Nanobody mutants against a bacterial polymerase beta nucleotidyltransferase domain-containing protein

Target sequence (possibly one domain of the protein): MTTEQQIVATFLPFAPEKIILFGSQAHGGNDEFSDIDLIIVYKTEKRFMDRLRDLYMAWNFSKAVDILAYTPDEFNMMIRENPFIQDAVANGKTLYARPH

Starting nanobody, numbered sequentially along the chain: QVQLQESGGGLVQAGGSLRLSCAASGNSFSLNSMGWYRQAPGKEREFVAAIFRGGNKYYADSVKGRFTISRDNAKNTVYLQMNSLKPEDTAVYYCASISLGYWGQGTQVTVSS

Here is the predicted structure of the unmutated complex.
């Protein structure tokens, strides 16, 4: 199972709208020691910290992961207003998007 | 609830160095993904550097090789070491929680030629 397949399989149970891989793993500069950087967009009423706890507890692979966890509304605001997120989305790799 | 307090700004001559600090109070999760941004007069706010919980670091091309972001998780503090400063680095520098969208009040950095 590839790293990307592992990511999608791990987080699909959260019913995400979108999973985006960014950073070195997205641009083909990845090696076996590079951390995984993810944006996970899913509907939730949980506060940010509770989202992170849930998502990190689901991750059970040895490679380290960093997660930005947004609701769809938060994500739409961030891509409008935050230059770092704009760049991450524009140059990242969408691993999963919910069918319309 | 997260409060971000920047410090370390000031006036410095071109070629000089400054270290900015950002102390985060409240919830320790606010340090998972932290960043520095800057805004010069009459310009849009731009990204400078970010550090994630896992230690991954990102830099804008304009500062790569000159600026270093770091963190001290025991002190809930994020740092920006700025070396080889140029007049175009003059701006108000903001610490931010990228994860939560909170911003500090900013600290002025002025680089004279």
């Amino acid at each position: 199972m590839t790293t990307e397949q592992q990511i999608v399989a791990t987080f699909l149970p959260f019913a995400p709208e979108k999973i985006i891989l960014f950073g070195s793993q997205a641009h083909g500069g990845n090696d076996e020691f590079s951390d995984i950087d993810l944006i996970i967009v899913y509907k939730t009423e949980k506060r940010f910290m509770d989202r992170l706890r849930d998502l990190y507890m689901a991750w059970n692979f040895s490679k380290a992961v960093d997660i930005l966890a947004y609701t769809p509304d938060e994500f739409n605001m961030m891509i409008r207003e935050n230059p770092f997120i704009q760049d991450a989305v524009a140059n990242g790799k969408t691993l999963y998007a919910r069918p319309h | 609830q997260v409060q971000l307090q920047e410090s370390g700004g000031g006036l410095v001559q071109a070629g000089g160095s400054l270290r900015l600090s950002c102390a985060a109070s409240g919830n320790s999760f606010s340090l998972n993904s932290m960043g520095w941004y800057r805004q010069a007069p009459g310009k849009e706010r731009e990204f400078v550097a970010a550090i994630f919980r896992g230690g991954n670091k990102y830099y804008a091309d304009s500062v790569k090789g000159r600026f270093t972001i770091s963190r001290d998780n025991a002190k809930n503090t994020v740092y920006l070491q700025m070396n080889s400063l140029k007049p175009e680095d003059t701006a108000v520098y903001y610490c931010a929680s990228i994860s939560l969208g909170y911003w500090g009040q900013g600290t002025q950095v002025t680089v004279s030629s």

All structures and effects on binding described here were computed, not measured.

Mutant 1. Gly55→Pro/Tyr58→Arg altered CDR2 of the starting nanobody, which had no reliable pose and so no assignable contacts. By the model, the mutant was less likely to bind. It could not be placed confidently either, leaving the drop unexplained.

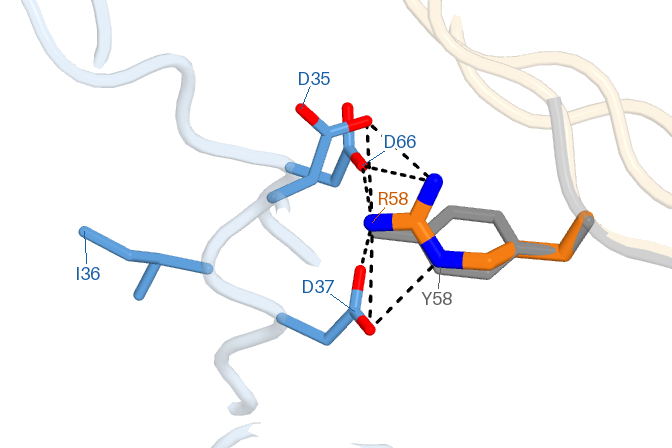
Tyr58→Arg near target Asp35, Asp37 and Asp66, with the old binder overlaid on the new pose (old side chain gray, new orange, target residues blue). Throughout, dashed lines are the polar contacts of just the one model drawn; the text counts only contacts that most of the models share.

Mutant 2. Arg53→Tyr/Tyr58→Arg changed two CDR2 residues of the same unplaced start. The predicted chance of binding was about unchanged. Binder Tyr53 lay against target Met49, Leu52 and Tyr56, and binder Arg58 formed a salt bridge with target Asp37, but these plausible contacts brought no advantage and the start remained the running best.

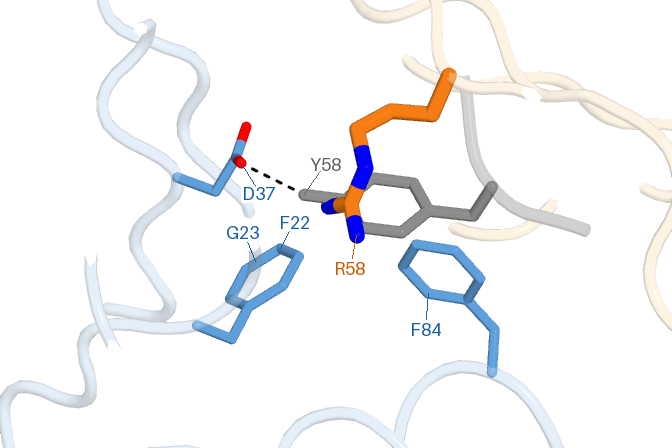
Tyr58→Arg beside target Phe22, Gly23, Asp37 and Phe84.

Mutant 3. Arg53→His/Tyr58→Ile revisited those positions, whose original contacts were still unknown. The model judged binding less likely. No dependable pose emerged to show why.

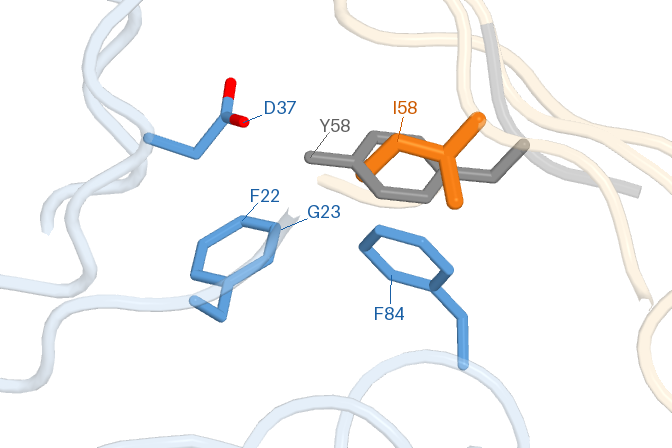
Tyr58→Ile beside target Phe22, Gly23, Asp37 and Phe84.

Mutant 4. Gly54→Pro/Ser99→Arg replaced one residue each in CDR2 and CDR3, neither with known partners. This mutant was less likely to bind than the start, by the model. Proline may have constrained the loop, but the pose was too uncertain to tell.

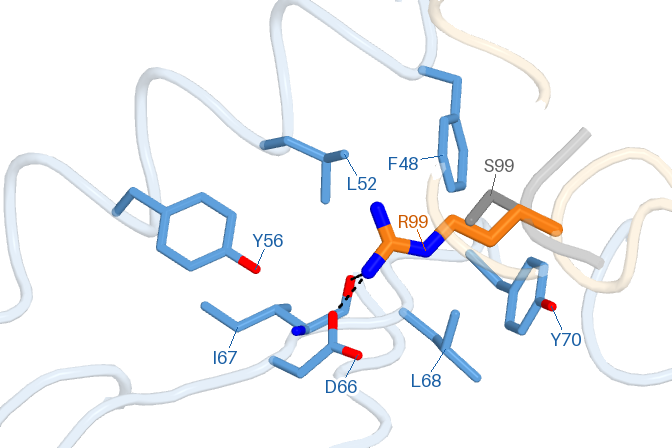
Ser99→Arg with target Phe48, Leu52, Tyr56 and Tyr70.

Mutant 5. Asn56→Arg/Ile98→Leu also changed CDR2 and CDR3 residues without assigned contacts. The model found it more likely to bind, and it became the running best. Binder Arg56 formed salt bridges with target Asp35 and Asp37, while binder Leu98 rested on target Phe84 and hydrogen-bonded through its backbone to target Tyr70. A positive charge at an acidic patch and a nonpolar side chain on an aromatic ring could both have helped.

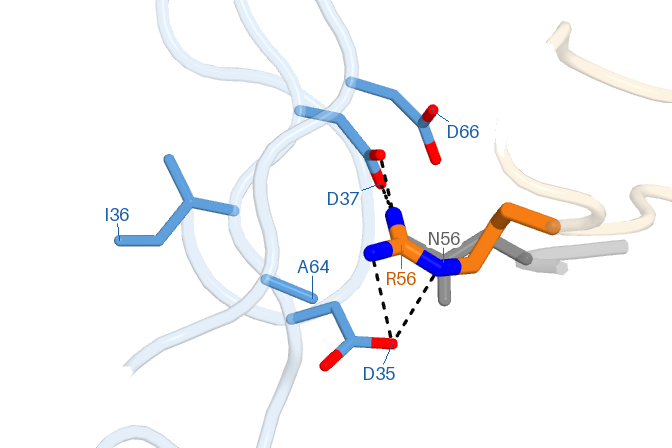
Asn56→Arg among target Asp35, Asp37 and Asp66.

Mutant 6. Ser28→Thr/Arg53→Gly replaced a CDR1 serine touching target Met49 and a CDR2 arginine lying against target Tyr56. Binding became much less likely in the model. The pose was no longer reliable. Leaving target Tyr56 uncovered may have contributed, though the threonine's effect was not separated.

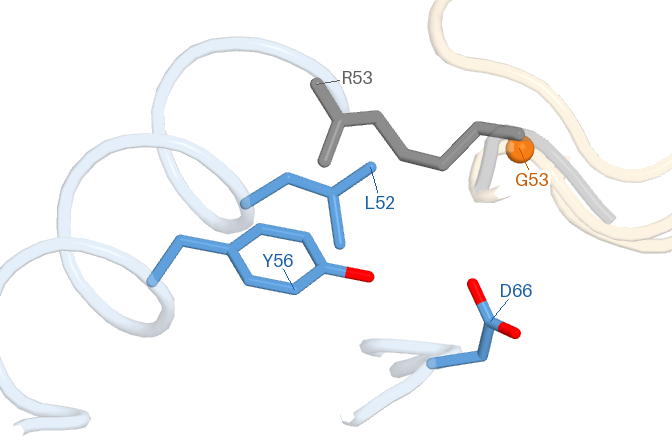
Arg53→Gly near target Leu52, Tyr56 and Asp66, with the mutant overlaid on the earlier pose.

Mutant 7. Tyr58→Asn/Ser99→Phe changed a tyrosine that contacted target Phe22, Gly23 and Phe84 and hydrogen-bonded to target Asp37, plus a serine touching target Phe48. By the model, the pair was far less likely to bind. No confident placement remained. Asparagine probably could not replace the ring's broad packing, and phenylalanine may have crowded CDR3.

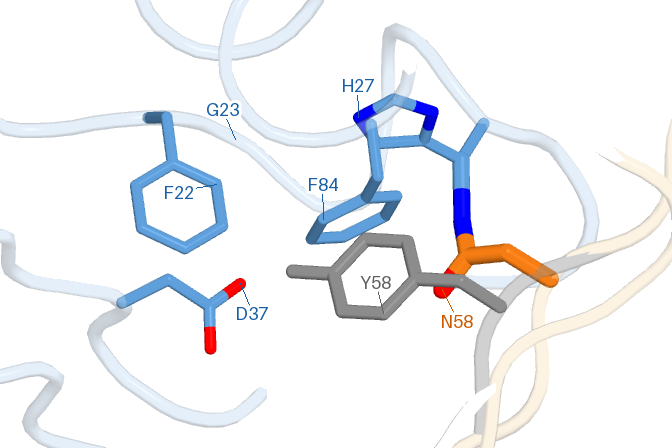
Tyr58→Asn with target Phe22, Gly23, Asp37 and Phe84.

Mutant 8. Phe52→Leu/Ser99→Pro replaced the CDR2 ring sitting against target Phe22, Asp66, Leu68 and Phe84, and the serine at target Phe48. The modelled likelihood of binding fell. With the pose uncertain, neither mutation could be singled out, although proline might have distorted the backbone next to binder Leu98.

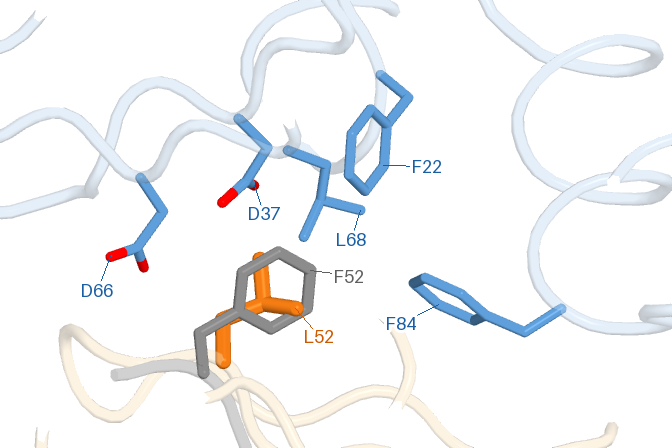
Phe52→Leu amid target Phe22, Asp66, Leu68 and Phe84.

Mutant 9. Arg56→Asp/Leu98→Ile reversed the charge paired with target Asp35 and Asp37 and restored isoleucine at target Tyr70 and Phe84. The result was less likely to bind, according to the model. Binder Ile98 kept both contacts, whereas binder Asp56 sat close to target Asp35, Asp37 and Asp66. Repulsion in place of salt bridges was the likeliest cause.

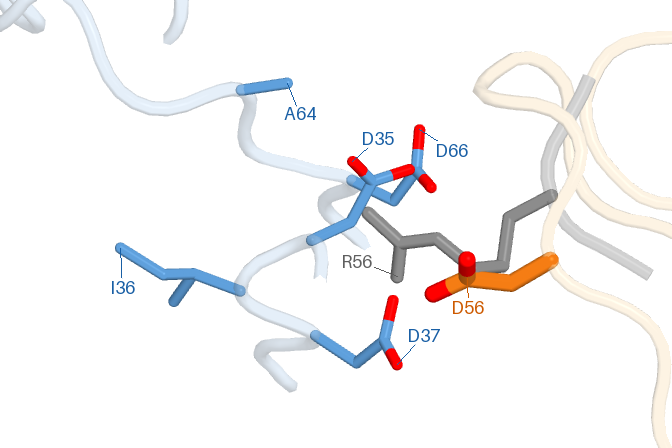
Arg56→Asp among target Asp35, Asp37 and Asp66.

Mutant 10. Leu31→Asn/Leu98→Phe exchanged a CDR1 leucine touching target Met49 and the CDR3 leucine at target Tyr70 and Phe84. The model rated binding far less likely. It gave no trustworthy pose, so a lost nonpolar contact and an oversized ring were both possible reasons.

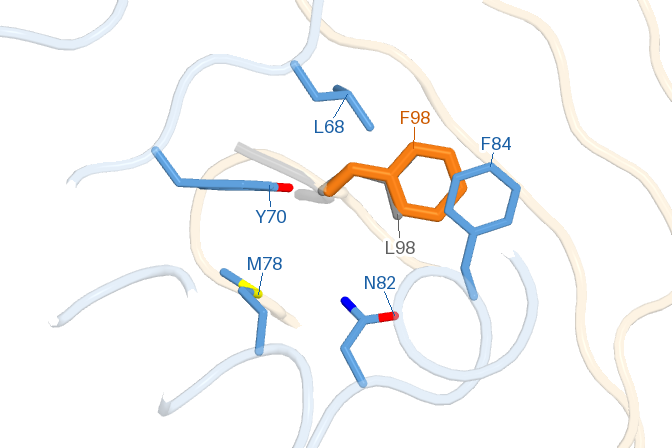
Leu98→Phe near target Leu68, Tyr70 and Phe84.

Mutant 11. Ser28→Leu/Leu98→Ile altered the serine at target Met49 and, again, the leucine at target Tyr70 and Phe84. Binding was predicted to be less likely. The binder could not be placed with confidence. Because Ile98 had held its contacts in mutant 9, suspicion fell on the larger residue at binder position 28, without clearing the isoleucine.

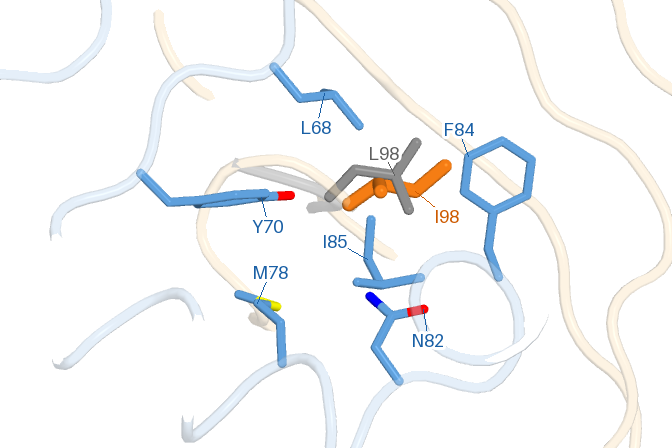
Leu98→Ile near target Tyr70, Phe84 and Ile85.

Mutant 12. Gly54→Asn/Arg56→Tyr replaced a glycine whose backbone hydrogen-bonded to target Asp66 and the arginine bridging target Asp35 and Asp37. This mutant was much less likely to bind, by the model. Its pose was unreliable. Tyrosine cannot form salt bridges, so the loss fitted the charge argument from mutant 9, though the asparagine may also have mattered.

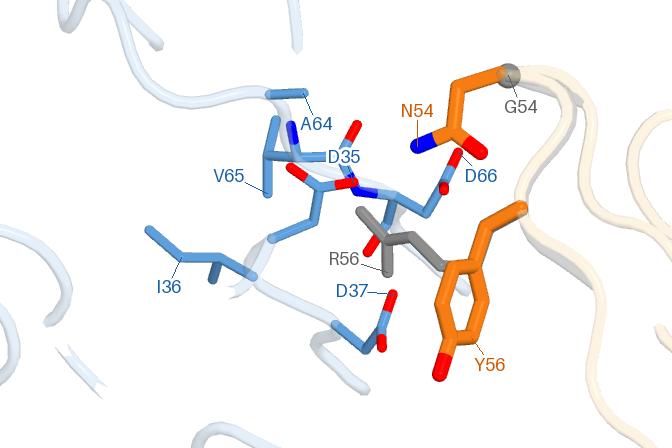
Gly54→Asn/Arg56→Tyr near target Asp35, Asp37 and Asp66, with the mutant overlaid on the earlier pose.

Mutant 13. Phe52→Leu/Gly101→Asn changed the ring at target Phe22, Asp66, Leu68 and Phe84, and a CDR3 glycine that only grazed target Met77 and Met78. The model made it far more likely to bind, and it replaced mutant 5 as the running best. Binder Leu52 touched target Phe22, Asp37 and Asp66, while binder Asn101 packed against both methionines and hydrogen-bonded to target Glu81. Binder Leu98 also reached target Ile85, and binder Leu100 left target Phe48. Since Leu52 had appeared in the poorer mutant 8, the asparagine's added contacts were an attractive explanation, but it was never tested alone.

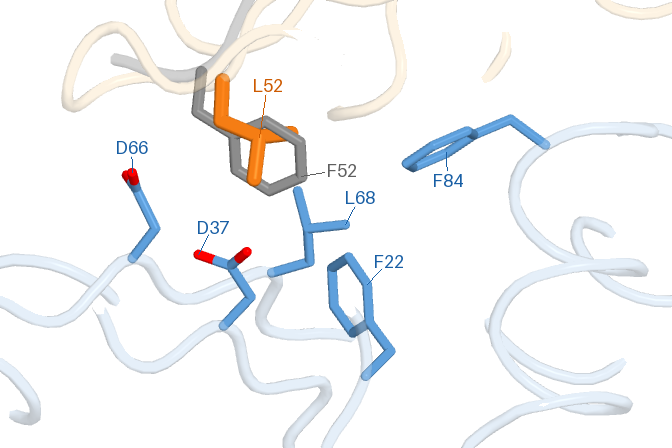
Phe52→Leu with target Phe22, Asp37, Asp66 and Phe84.

Mutant 14. Leu98→Val/Asn101→His modified the CDR3 residues at target Tyr70, Phe84 and Ile85 and at target Met77, Met78 and Glu81. By the model, binding became less likely. Both new residues kept those partners, binder Val98 added target Leu68, and several contacts shifted elsewhere. The contacts did not explain the decline.

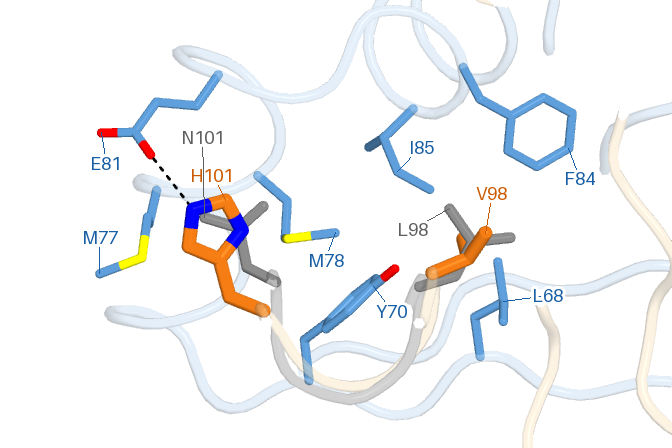
Leu98→Val/Asn101→His with target Tyr70, Met77, Met78, Glu81 and Phe84.

Mutant 15. Arg53→Gly/Gly54→Arg moved the arginine that touched target Tyr56 one place along CDR2; both old residues had backbone hydrogen bonds to target Asp66. The swap was more likely to bind in the model and became the running best. Both hydrogen bonds survived, and binder Arg54 lay against target Tyr56 and Asp66. Binder Arg56 and Tyr58 gained packing on target Asp37, while binder Phe29 left target Met49. Unlike in mutant 6, Gly53 came with a neighbor that covered the target tyrosine, which may explain the difference.

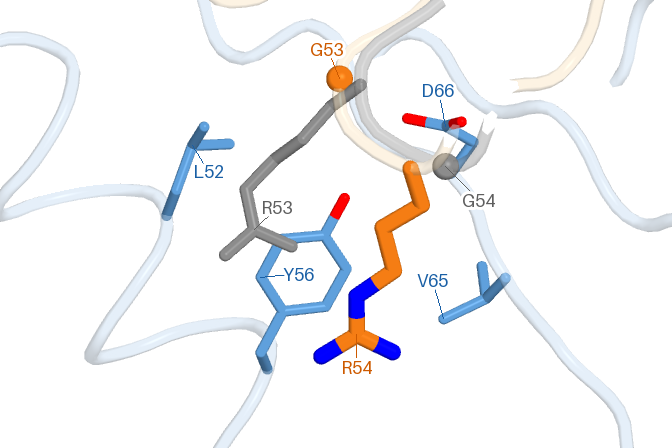
Arg53→Gly/Gly54→Arg beside target Leu52, Tyr56 and Asp66.

Mutant 16. Lys57→Thr/Ser99→Val changed a CDR2 lysine with no consistent partner and the serine at target Phe48. The model saw it as about equally likely to bind, and it was not carried forward. Binder Thr57 likewise had no stable contact and binder Val99 still touched target Phe48, so the interface apparently changed little.

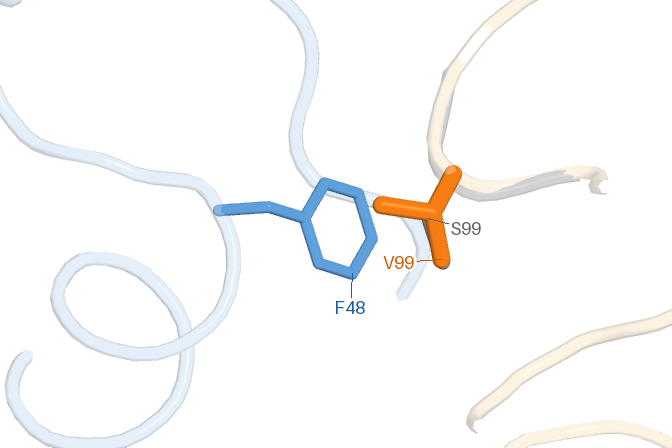
Ser99→Val next to target Phe48.

Mutant 17. Leu52→Tyr/Tyr58→Trp enlarged two CDR2 residues that both contacted target Phe22, Asp37 and Phe84, the leucine also touching target Asp66 and the tyrosine target Gly23. Binding was far less likely, by the model. Binder Tyr52 lost target Asp66, and binder Trp58 lost target Phe22 and Asp37, including the hydrogen bond. Binder Gly53 lost its bond to target Asp66, and packing of binder Tyr37 on target Asn82 and binder Arg56 on target Asp37 disappeared. The larger rings probably pushed the binder out of its close fit.

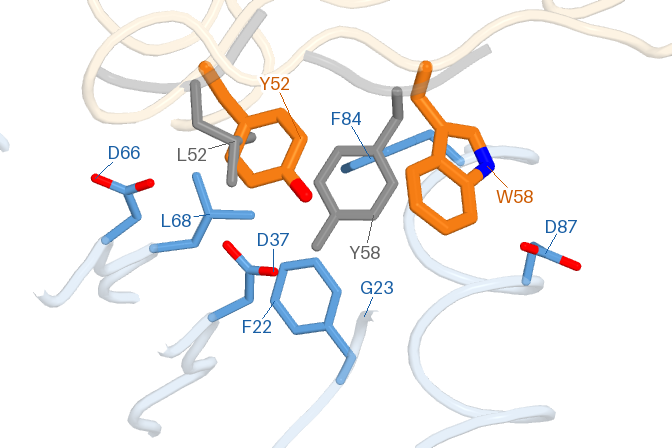
Leu52→Tyr/Tyr58→Trp with target Phe22, Gly23, Asp37, Asp66 and Phe84.

The overall best was mutant 15, carrying Phe52→Leu/Arg53→Gly/Gly54→Arg/Asn56→Arg/Ile98→Leu/Gly101→Asn. By the model it was far more likely to bind than the start, with a moderately confident interface.

Final sequence: QVQLQESGGGLVQAGGSLRLSCAASGNSFSLNSMGWYRQAPGKEREFVAAILGRGRKYYADSVKGRFTISRDNAKNTVYLQMNSLKPEDTAVYYCASLSLNYWGQGTQVTVSS

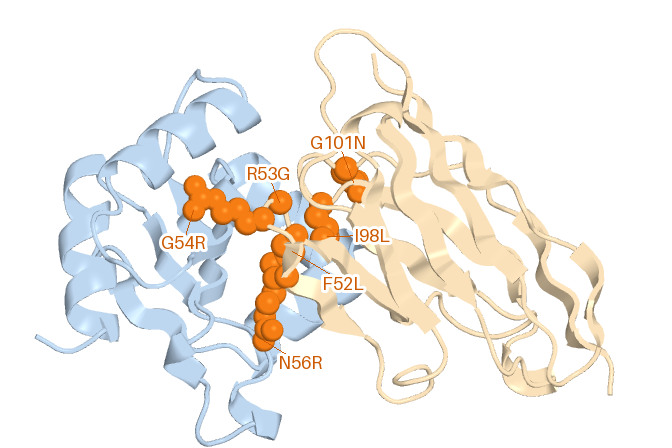
The final complex, with the target pale blue, the binder pale orange and the side chains differing from the start as orange spheres.

The predictions favored a binder that surrounded target Phe84 with nonpolar surface, supplied by Leu52, Tyr58 and Leu98 together with framework Tyr37, Phe47 and Ala50. Binder Tyr37 and Trp103 also covered target Asn82 and Pro83. Facing target Asp35, Asp37 and Asp66, they favored arginine at binder position 56, a hydrogen-bonding tyrosine at 58, and a Gly53–Arg54 pair that offered backbone hydrogen bonds while covering target Tyr56. In CDR3 they favored leucine at 98, a small serine or valine at 99 against target Phe48, and asparagine at 101 reaching target Met77, Met78 and Glu81.

The predictions argued against an acidic or neutral replacement for binder Arg56, enlarging positions 52 and 58 together, bulky residues at 99, and the prolines tried in the loops. Every mutation came paired with another, so these single-position preferences remain inferences.